Q: What surface does this 88-residue minibinder cover on its target, a bacterial HicB family antitoxin from a type II toxin-antitoxin system?

Target: MNFYTVILRKSQEYWVSLCLENGLVGQGNSPEEAIDRLQEAIASMEEIYQSDSDVYSGSISIQELHEFLTIEDQEEKTDVYELRKVYA

Starting binder: HNVRGVAIMAFLRIPILMGEVPEDPEAQKVLDKLREKMQRAVILASAGRPAEEVEKRIRKIAQELRKAAEKFGDRLRRVAEKIEKLLQ

Structure prediction before any mutation:
């Protein structure tokens, strides 16, 4: 049984999750809610997956991860992050 | 930027905006709906849908943000502009 690698960041008062293996995202009022929304997105993606494209199903790039981790709309602050294993 | 990366970055902008908009339930409801639509765009990108289809969805969300900005203020318009710039 495999797991997904999920990075969570707190953005304002919301948590945002990003799955490193497929680039899917979720949002919630807690880390757990953001993961729940992400797992729903994974299930949706698996229902409509098209095997002819290699780019969309691959792991996120270092550039994509960097952009996710550094986006800011106000004063610099120390971001809160969590890294979690999420079993499918 | 590939279309998946664009969708991820556009998605992240909405939770940030939701945290910046004061406790206005009507604005929060509109933004929450747009977040759902943007999450769908990420799902479609990760599932291999054509880039043009995904880009069209993101552009429509930005247009909806611009329309909502007429009622809820310039922060929504500025986010719409940031999203539109990602599509360039």
């Amino acid at each position: 049984m495999n797991f997904y690698t999920v990075i969570l960041r707190k953005s304002q008062e919301y948590w945002v999750s990003l799955c490193l293996e497929n680039g899917l995202v979720g949002q919630g009022n807690s880390p757990e809610e953001a993961i729940d929304r992400l797992q729903e997105a994974i299930a949706s993606m698996e229902e409509i997956y098209q095997s002819d494209s290699d780019v969309y199903s691959g792991s996120i790039s270092i550039q994509e991860l960097h952009e996710f981790l550094t986006i800011e709309d106000q004063e610099e602050k120390t971001d809160v992050y969590e890294l979690r294993k999420v079993y499918a | 930027h590939n279309v998946r990366g664009v969708a991820i970055m556009a998605f992240l902008r909405i939770p940030i905006l939701m945290g910046e908009v004061p406790e206005d339930p009507e604005a929060q409801k509109v933004l929450d709906k747009l977040r759902e639509k943007m999450q769908r765009a990420v799902i479609l990108a990760s599932a291999g849908r054509p880039a043009e289809e995904v880009e069209k969805r993101i552009r429509k969300i930005a247009q909806e943000l611009r329309k909502a900005a007429e009622k809820f203020g310039d922060r929504l318009r500025r986010v719409a502009e940031k999203i539109e710039k990602l599509l360039q």

A: Two binder helices cover the target's strands around Val16, Leu24, Val25 and Gln27, reaching nearby helices and the loop around Ser57. All structures and binding changes here are computed predictions, not measurements.

Q: Binder Ser46 touches target Leu24 and hydrogen-bonds to Asn22's backbone; binder Val79 makes no lasting contact. Should we expect improvement from serine 46 to glutamine with valine 79 to alanine?

A: No, expect a steep decline. Gln46 meets target Gly23 and Leu24 but loses the hydrogen bond. It may be too long, though the two substitutions aren't separated.

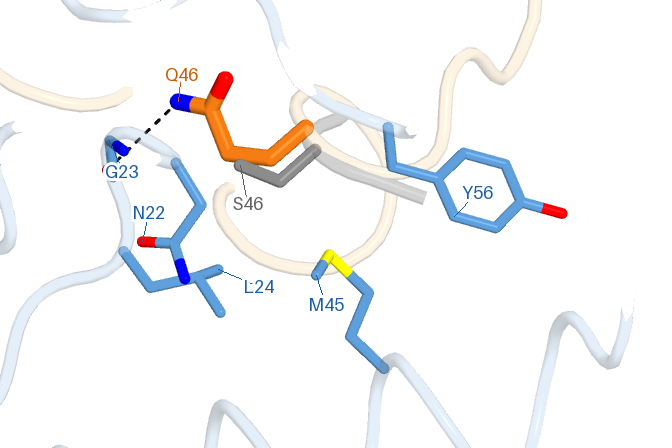
Serine 46 to glutamine near target Asn22 and Leu24, with the old side chain gray, the new orange and target residues blue. In every panel, a dashed line is a polar contact in that particular model; the text counts only contacts that most of the models share.

Q: Binder Leu12 rests against target Val16, Phe68 and Ile71. What does leucine 12 to isoleucine, with serine 46 to phenylalanine, do to the interaction?

A: It greatly loosens the predicted interaction. Ile12 keeps those partners, while Phe46 trades serine's hydrogen bond for contact with target Asn22, Gly23 and Ile60. Binder Arg4 and Ile8 lose some packing, so the ring may wedge the surfaces apart.

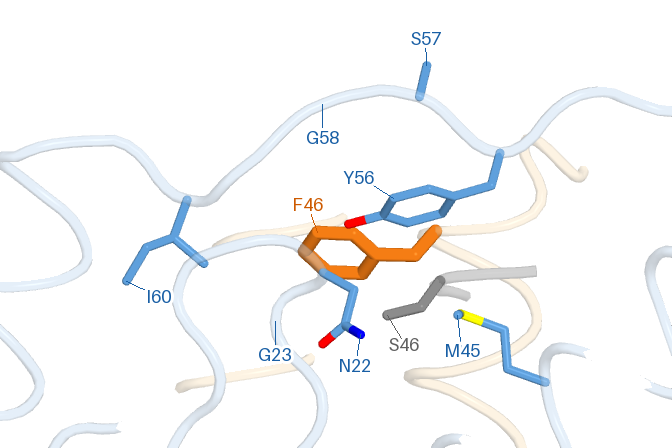
Serine 46 to phenylalanine near target Asn22, Gly23 and Ile60.

Q: Binder Arg13 touches target Ile71 and forms a salt bridge with Asp73; binder Ala47 touches target Ile48. Is arginine 13 to methionine with alanine 47 to methionine tighter or looser than the running best?

A: Much looser, as modelled, and the binder can't be placed reliably. Lost charge pairing or added bulk could be responsible.

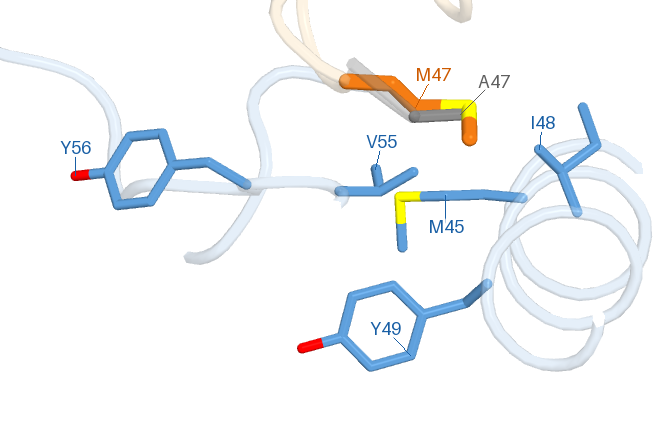
Alanine 47 to methionine near target Met45, Ile48 and Tyr49.

Q: Binder Asn2 grazes target Glu64, and binder Gly48 has no regular partner. Does asparagine 2 to lysine with glycine 48 to tryptophan impair binding?

A: Yes, predicted binding is severely impaired. Lys2 makes no stable contact, Trp48 reaches target Tyr56 and Ser57, and binder Phe11 loses target Val16. The binder's loop may need glycine's flexibility, but either substitution could contribute.

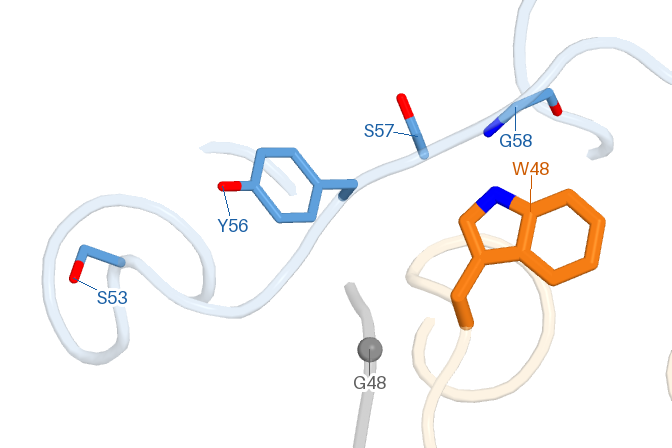
Glycine 48 to tryptophan near target Tyr56 and Ser57.

Q: Binder Ile16 only brushes target Ser11, Gln12, Ile71 and Asp73. Is isoleucine 16 to leucine with serine 46 to glutamate an upgrade?

A: No, it's a large predicted downgrade. Leu16 settles against target Ser11 and Gln12, while Glu46 contacts target Asn22 through Leu24 and Met45 and hydrogen-bonds to Ser57. Burying a charge may cost more than these contacts repay.

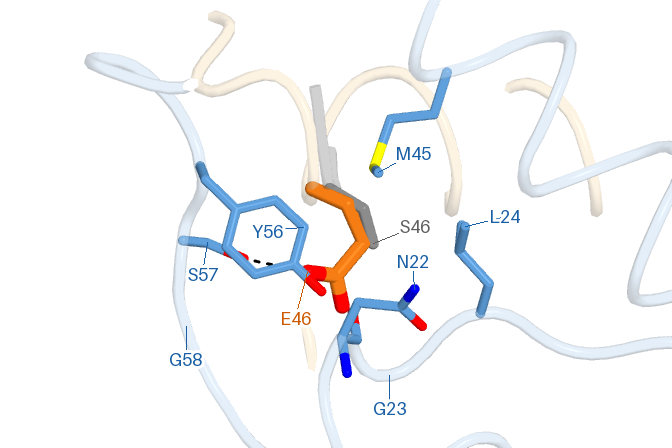
Serine 46 to glutamate near target Leu24, Met45 and Ser57.

Q: Binder Arg4 hydrogen-bonds to the target backbone at Gly58 and Ser59, lies against Ile60 and pairs with Glu64. Should arginine 4 to tyrosine improve the binder?

A: No, expect a sharp decline, with no dependable bound arrangement. Tyrosine probably can't replace arginine's positive charge and multiple hydrogen-bond donors.

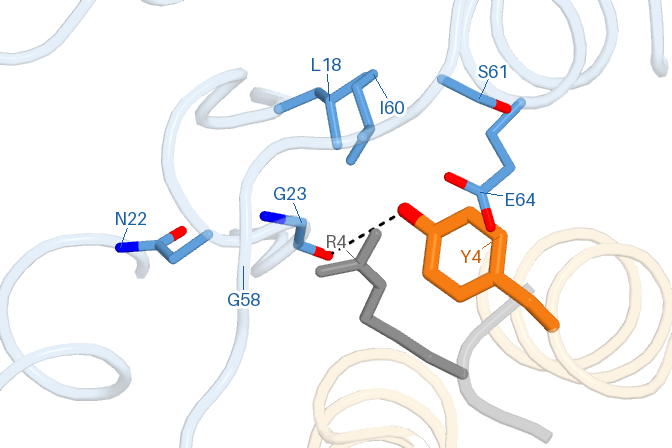
Arginine 4 to tyrosine near target Gly58, Ile60 and Glu64.

Q: Binder Glu20 touches target Gln12 and sits near Asp73, which is also negative. What does glutamate 20 to glutamine with serine 46 to alanine do?

A: It tightens the predicted interaction, and this mutant becomes the running best. Gln20 hydrogen-bonds to target Asp73, plausibly replacing repulsion with attraction. Ala46 gives up serine's hydrogen bond but still fits against target Leu24. Neither can be credited alone.

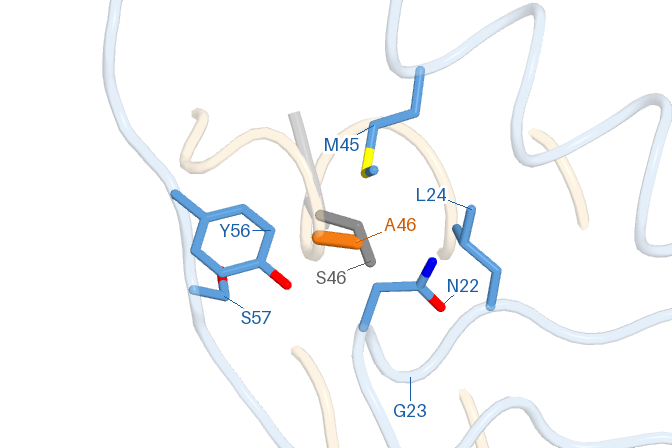
Serine 46 to alanine near target Asn22 and Leu24.

Q: Binder Pro15 contacts target Val16 and Gln27. Is proline 15 to tyrosine tighter or looser than the running best?

A: Far looser, by prediction. Tyr15 adds target Tyr14 and a hydrogen bond to Gly28's backbone, but binder Ile8 loses target Val25, and binder Phe11 loses target Val16 and Gly26. The ring seems to lift its helix off the strands.

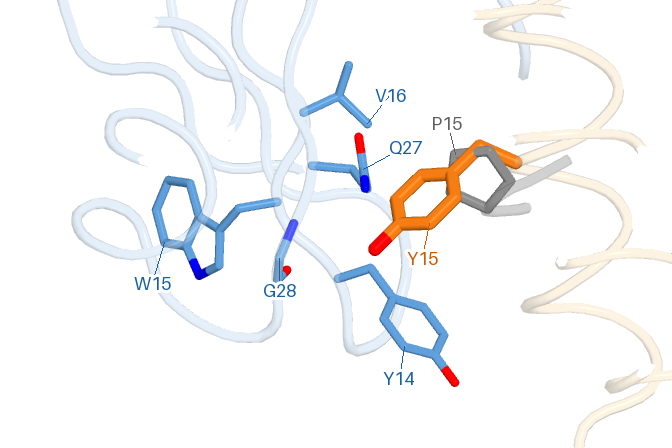
Proline 15 to tyrosine near target Tyr14, Gln27 and Gly28.

Q: Binder Arg4 now also reaches target Gly23 and Asn22's backbone, while binder Asn2 still skims target Glu64. Does asparagine 2 to lysine with arginine 4 to glutamine impair binding?

A: Yes, heavy impairment is expected. Lys2 finds no steady partner, and Gln4 keeps only the bond to target Asn22. Losing arginine's salt bridge and other hydrogen bonds is a likely cause.

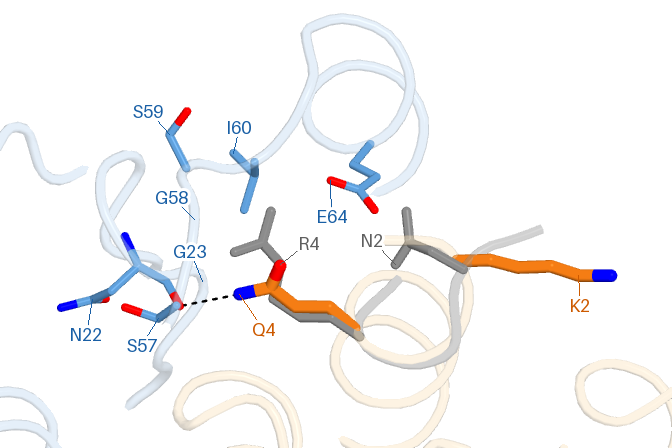
Arginine 4 to glutamine and asparagine 2 to lysine, with target Asn22, Gly58 and Glu64.

Q: Binder Met9 lies against target Glu67 and Ile71; binder Glu36 has no persistent contact. Is methionine 9 to leucine with glutamate 36 to aspartate an upgrade?

A: Yes, it's a predicted upgrade, and both substitutions join the running best. Leu9 touches target Glu67, and Asp36 stays unengaged. The contacts don't explain the gain.

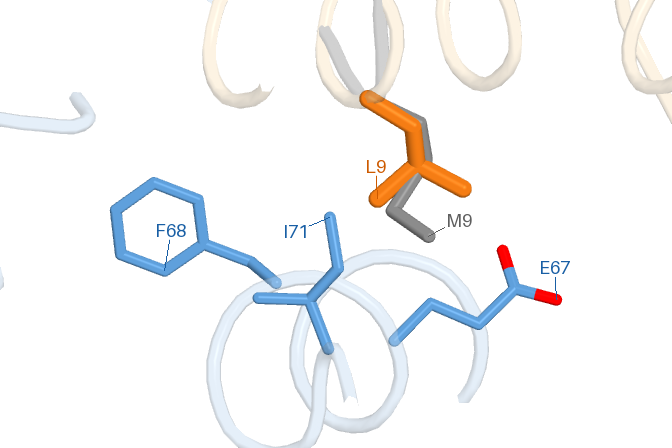
Methionine 9 to leucine near target Glu67, Phe68 and Ile71.

Q: Binder Ala46 sits on target Leu24. If we introduce alanine 46 to isoleucine, should the binder improve?

A: No, expect a decline. Ile46 adds contacts with target Asn22, Gly23 and Met45, but its branched side chain probably crowds the site. As a lone substitution, it gives the clearest sign that this position prefers something small.

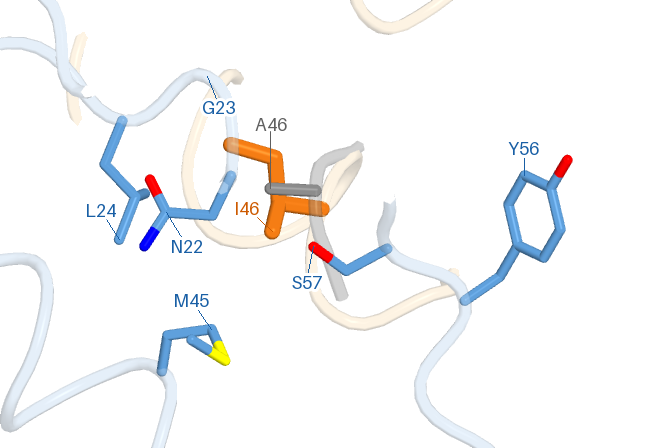
Alanine 46 to isoleucine near target Asn22, Leu24 and Met45.

Q: Binder Val42 covers target Leu24 and Val25. What does valine 42 to isoleucine with alanine 46 to glutamine do?

A: It loosens the modelled interaction considerably. Ile42 keeps both partners, and Gln46 adds target Asn22, Met45 and a hydrogen bond to Ser57's backbone. However, binder Arg4 and Arg35 lose their bonds to target Asn22 and Gln27, respectively, suggesting that bulk shifts the binder.

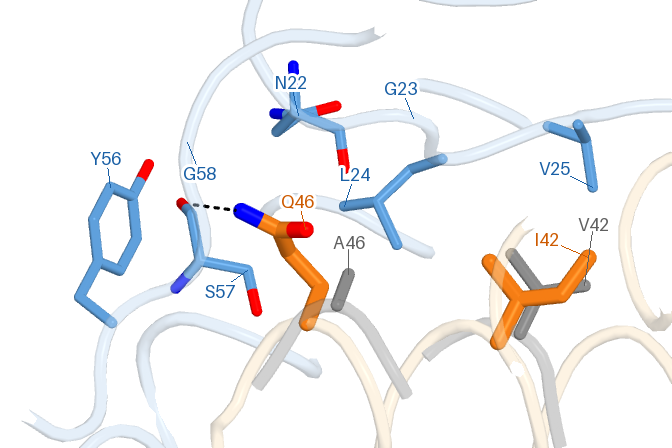
Alanine 46 to glutamine and valine 42 to isoleucine near target Leu24, Val25 and Ser57.

Q: Binder Pro15 still rests on target Val16 and Gln27. Is proline 15 to threonine tighter or looser than the running best?

A: Tighter, as predicted, so it carries forward. Thr15 keeps both partners, adds target Tyr14 and hydrogen-bonds to Gln27. Elsewhere, binder Ile8 gains target Phe68, and binder Ala46 forms a backbone hydrogen bond with target Ser57. Threonine plausibly supplies a hydroxyl without tyrosine's bulk.

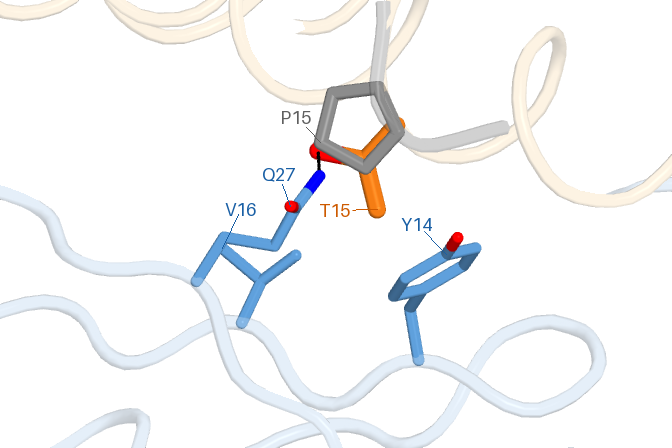
Proline 15 to threonine near target Tyr14, Val16 and Gln27.

Q: Binder Arg4 holds the target's backbone and Glu64, and binder Val42 covers target Leu24 and Val25. Does arginine 4 to threonine with valine 42 to arginine impair binding?

A: Yes, predicted binding suffers badly, and the binder's placement becomes uncertain. Threonine is probably too short for arginine's partners, while Arg42 would bring a bulky charge to a hydrophobic patch.

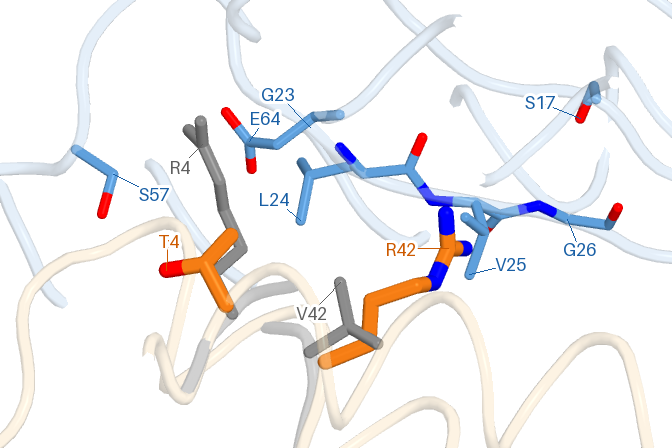
Arginine 4 to threonine and valine 42 to arginine, laid onto the earlier design's pose, near target Leu24, Val25 and Glu64.

Q: In the running best, binder Leu9 touches both Glu67 and Ile71 of the target. Is leucine 9 to histidine an upgrade?

A: No, it's a predicted sideways move, so leucine stays. His9 keeps only target Ile71, binder His1 loses a hydrogen bond to target Glu67, and binder Ile8 loses target Phe68. Those contacts may contribute little.

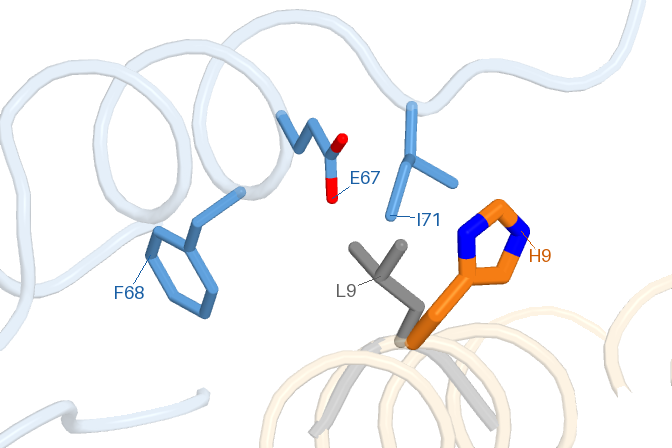
Leucine 9 to histidine near target Glu67, Phe68 and Ile71.

Q: Binder Arg35 touches and hydrogen-bonds to target Gln27; binder Leu76 has no consistent contact. Should we expect improvement from arginine 35 to leucine with leucine 76 to phenylalanine?

A: No, expect no meaningful change, and neither is kept. Leu35 still touches target Gln27, and Phe76 remains unengaged. Binder positions 35 and 15 both lose their hydrogen bonds to that glutamine, perhaps offset by a new one from binder Gln28 to target Tyr14.

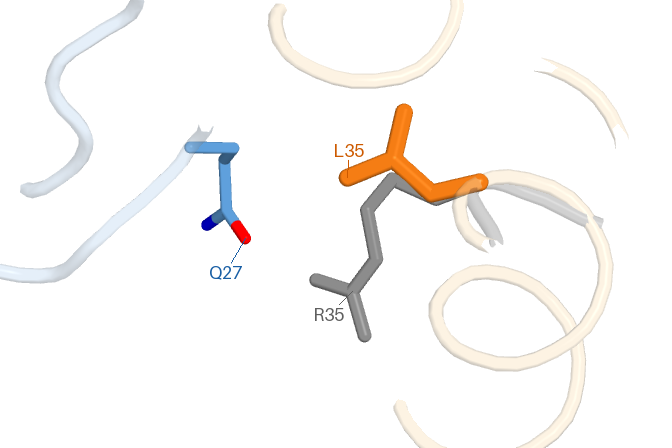
Arginine 35 to leucine beside target Gln27.

Q: Which design is best overall?

A: The one combining glutamate 20 to glutamine, serine 46 to alanine, methionine 9 to leucine, glutamate 36 to aspartate and proline 15 to threonine. Its predicted binding is far better than the starting binder's, and its interface is confidently modelled.

Its sequence: HNVRGVAILAFLRITILMGQVPEDPEAQKVLDKLRDKMQRAVILAAAGRPAEEVEKRIRKIAQELRKAAEKFGDRLRRVAEKIEKLLQ

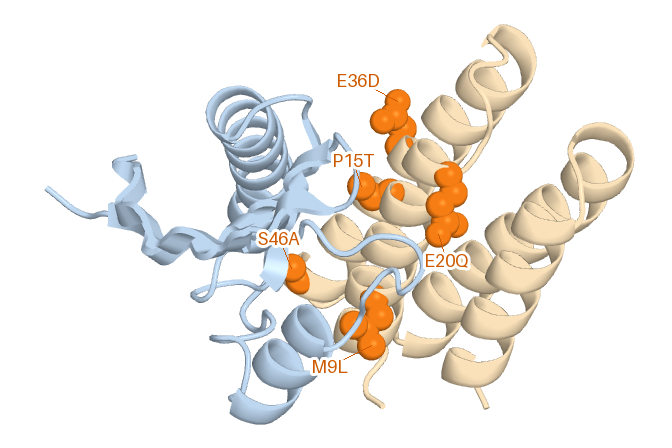
The whole final complex, with the target pale blue, the binder pale orange and side chains that differ from the start as orange spheres.

Q: What does this target want from a binder?

A: The predictions favor arginine at binder position 4, where it ties target Glu64 to nearby loop backbone. They also favor a closely fitted hydrophobic face: binder Ile8, Phe11, Leu12, Val42 and Ile43 cover target Val16, Leu18, Leu24, Val25 and Phe68, though none is varied alone. Around that face, the favored design has compact, polar threonine at 15, small alanine at 46 and neutral glutamine at 20, beside target Asp73. Binder positions 9 and 35 appear more tolerant.

The predictions argue against replacing binder Arg4, putting a large ring at 15 or anything bigger than serine at 46. Bulk at 42, 47 and 48 also looks risky, although that rests on paired substitutions. On this surface, larger side chains often gain contacts of their own while their neighbors lose theirs.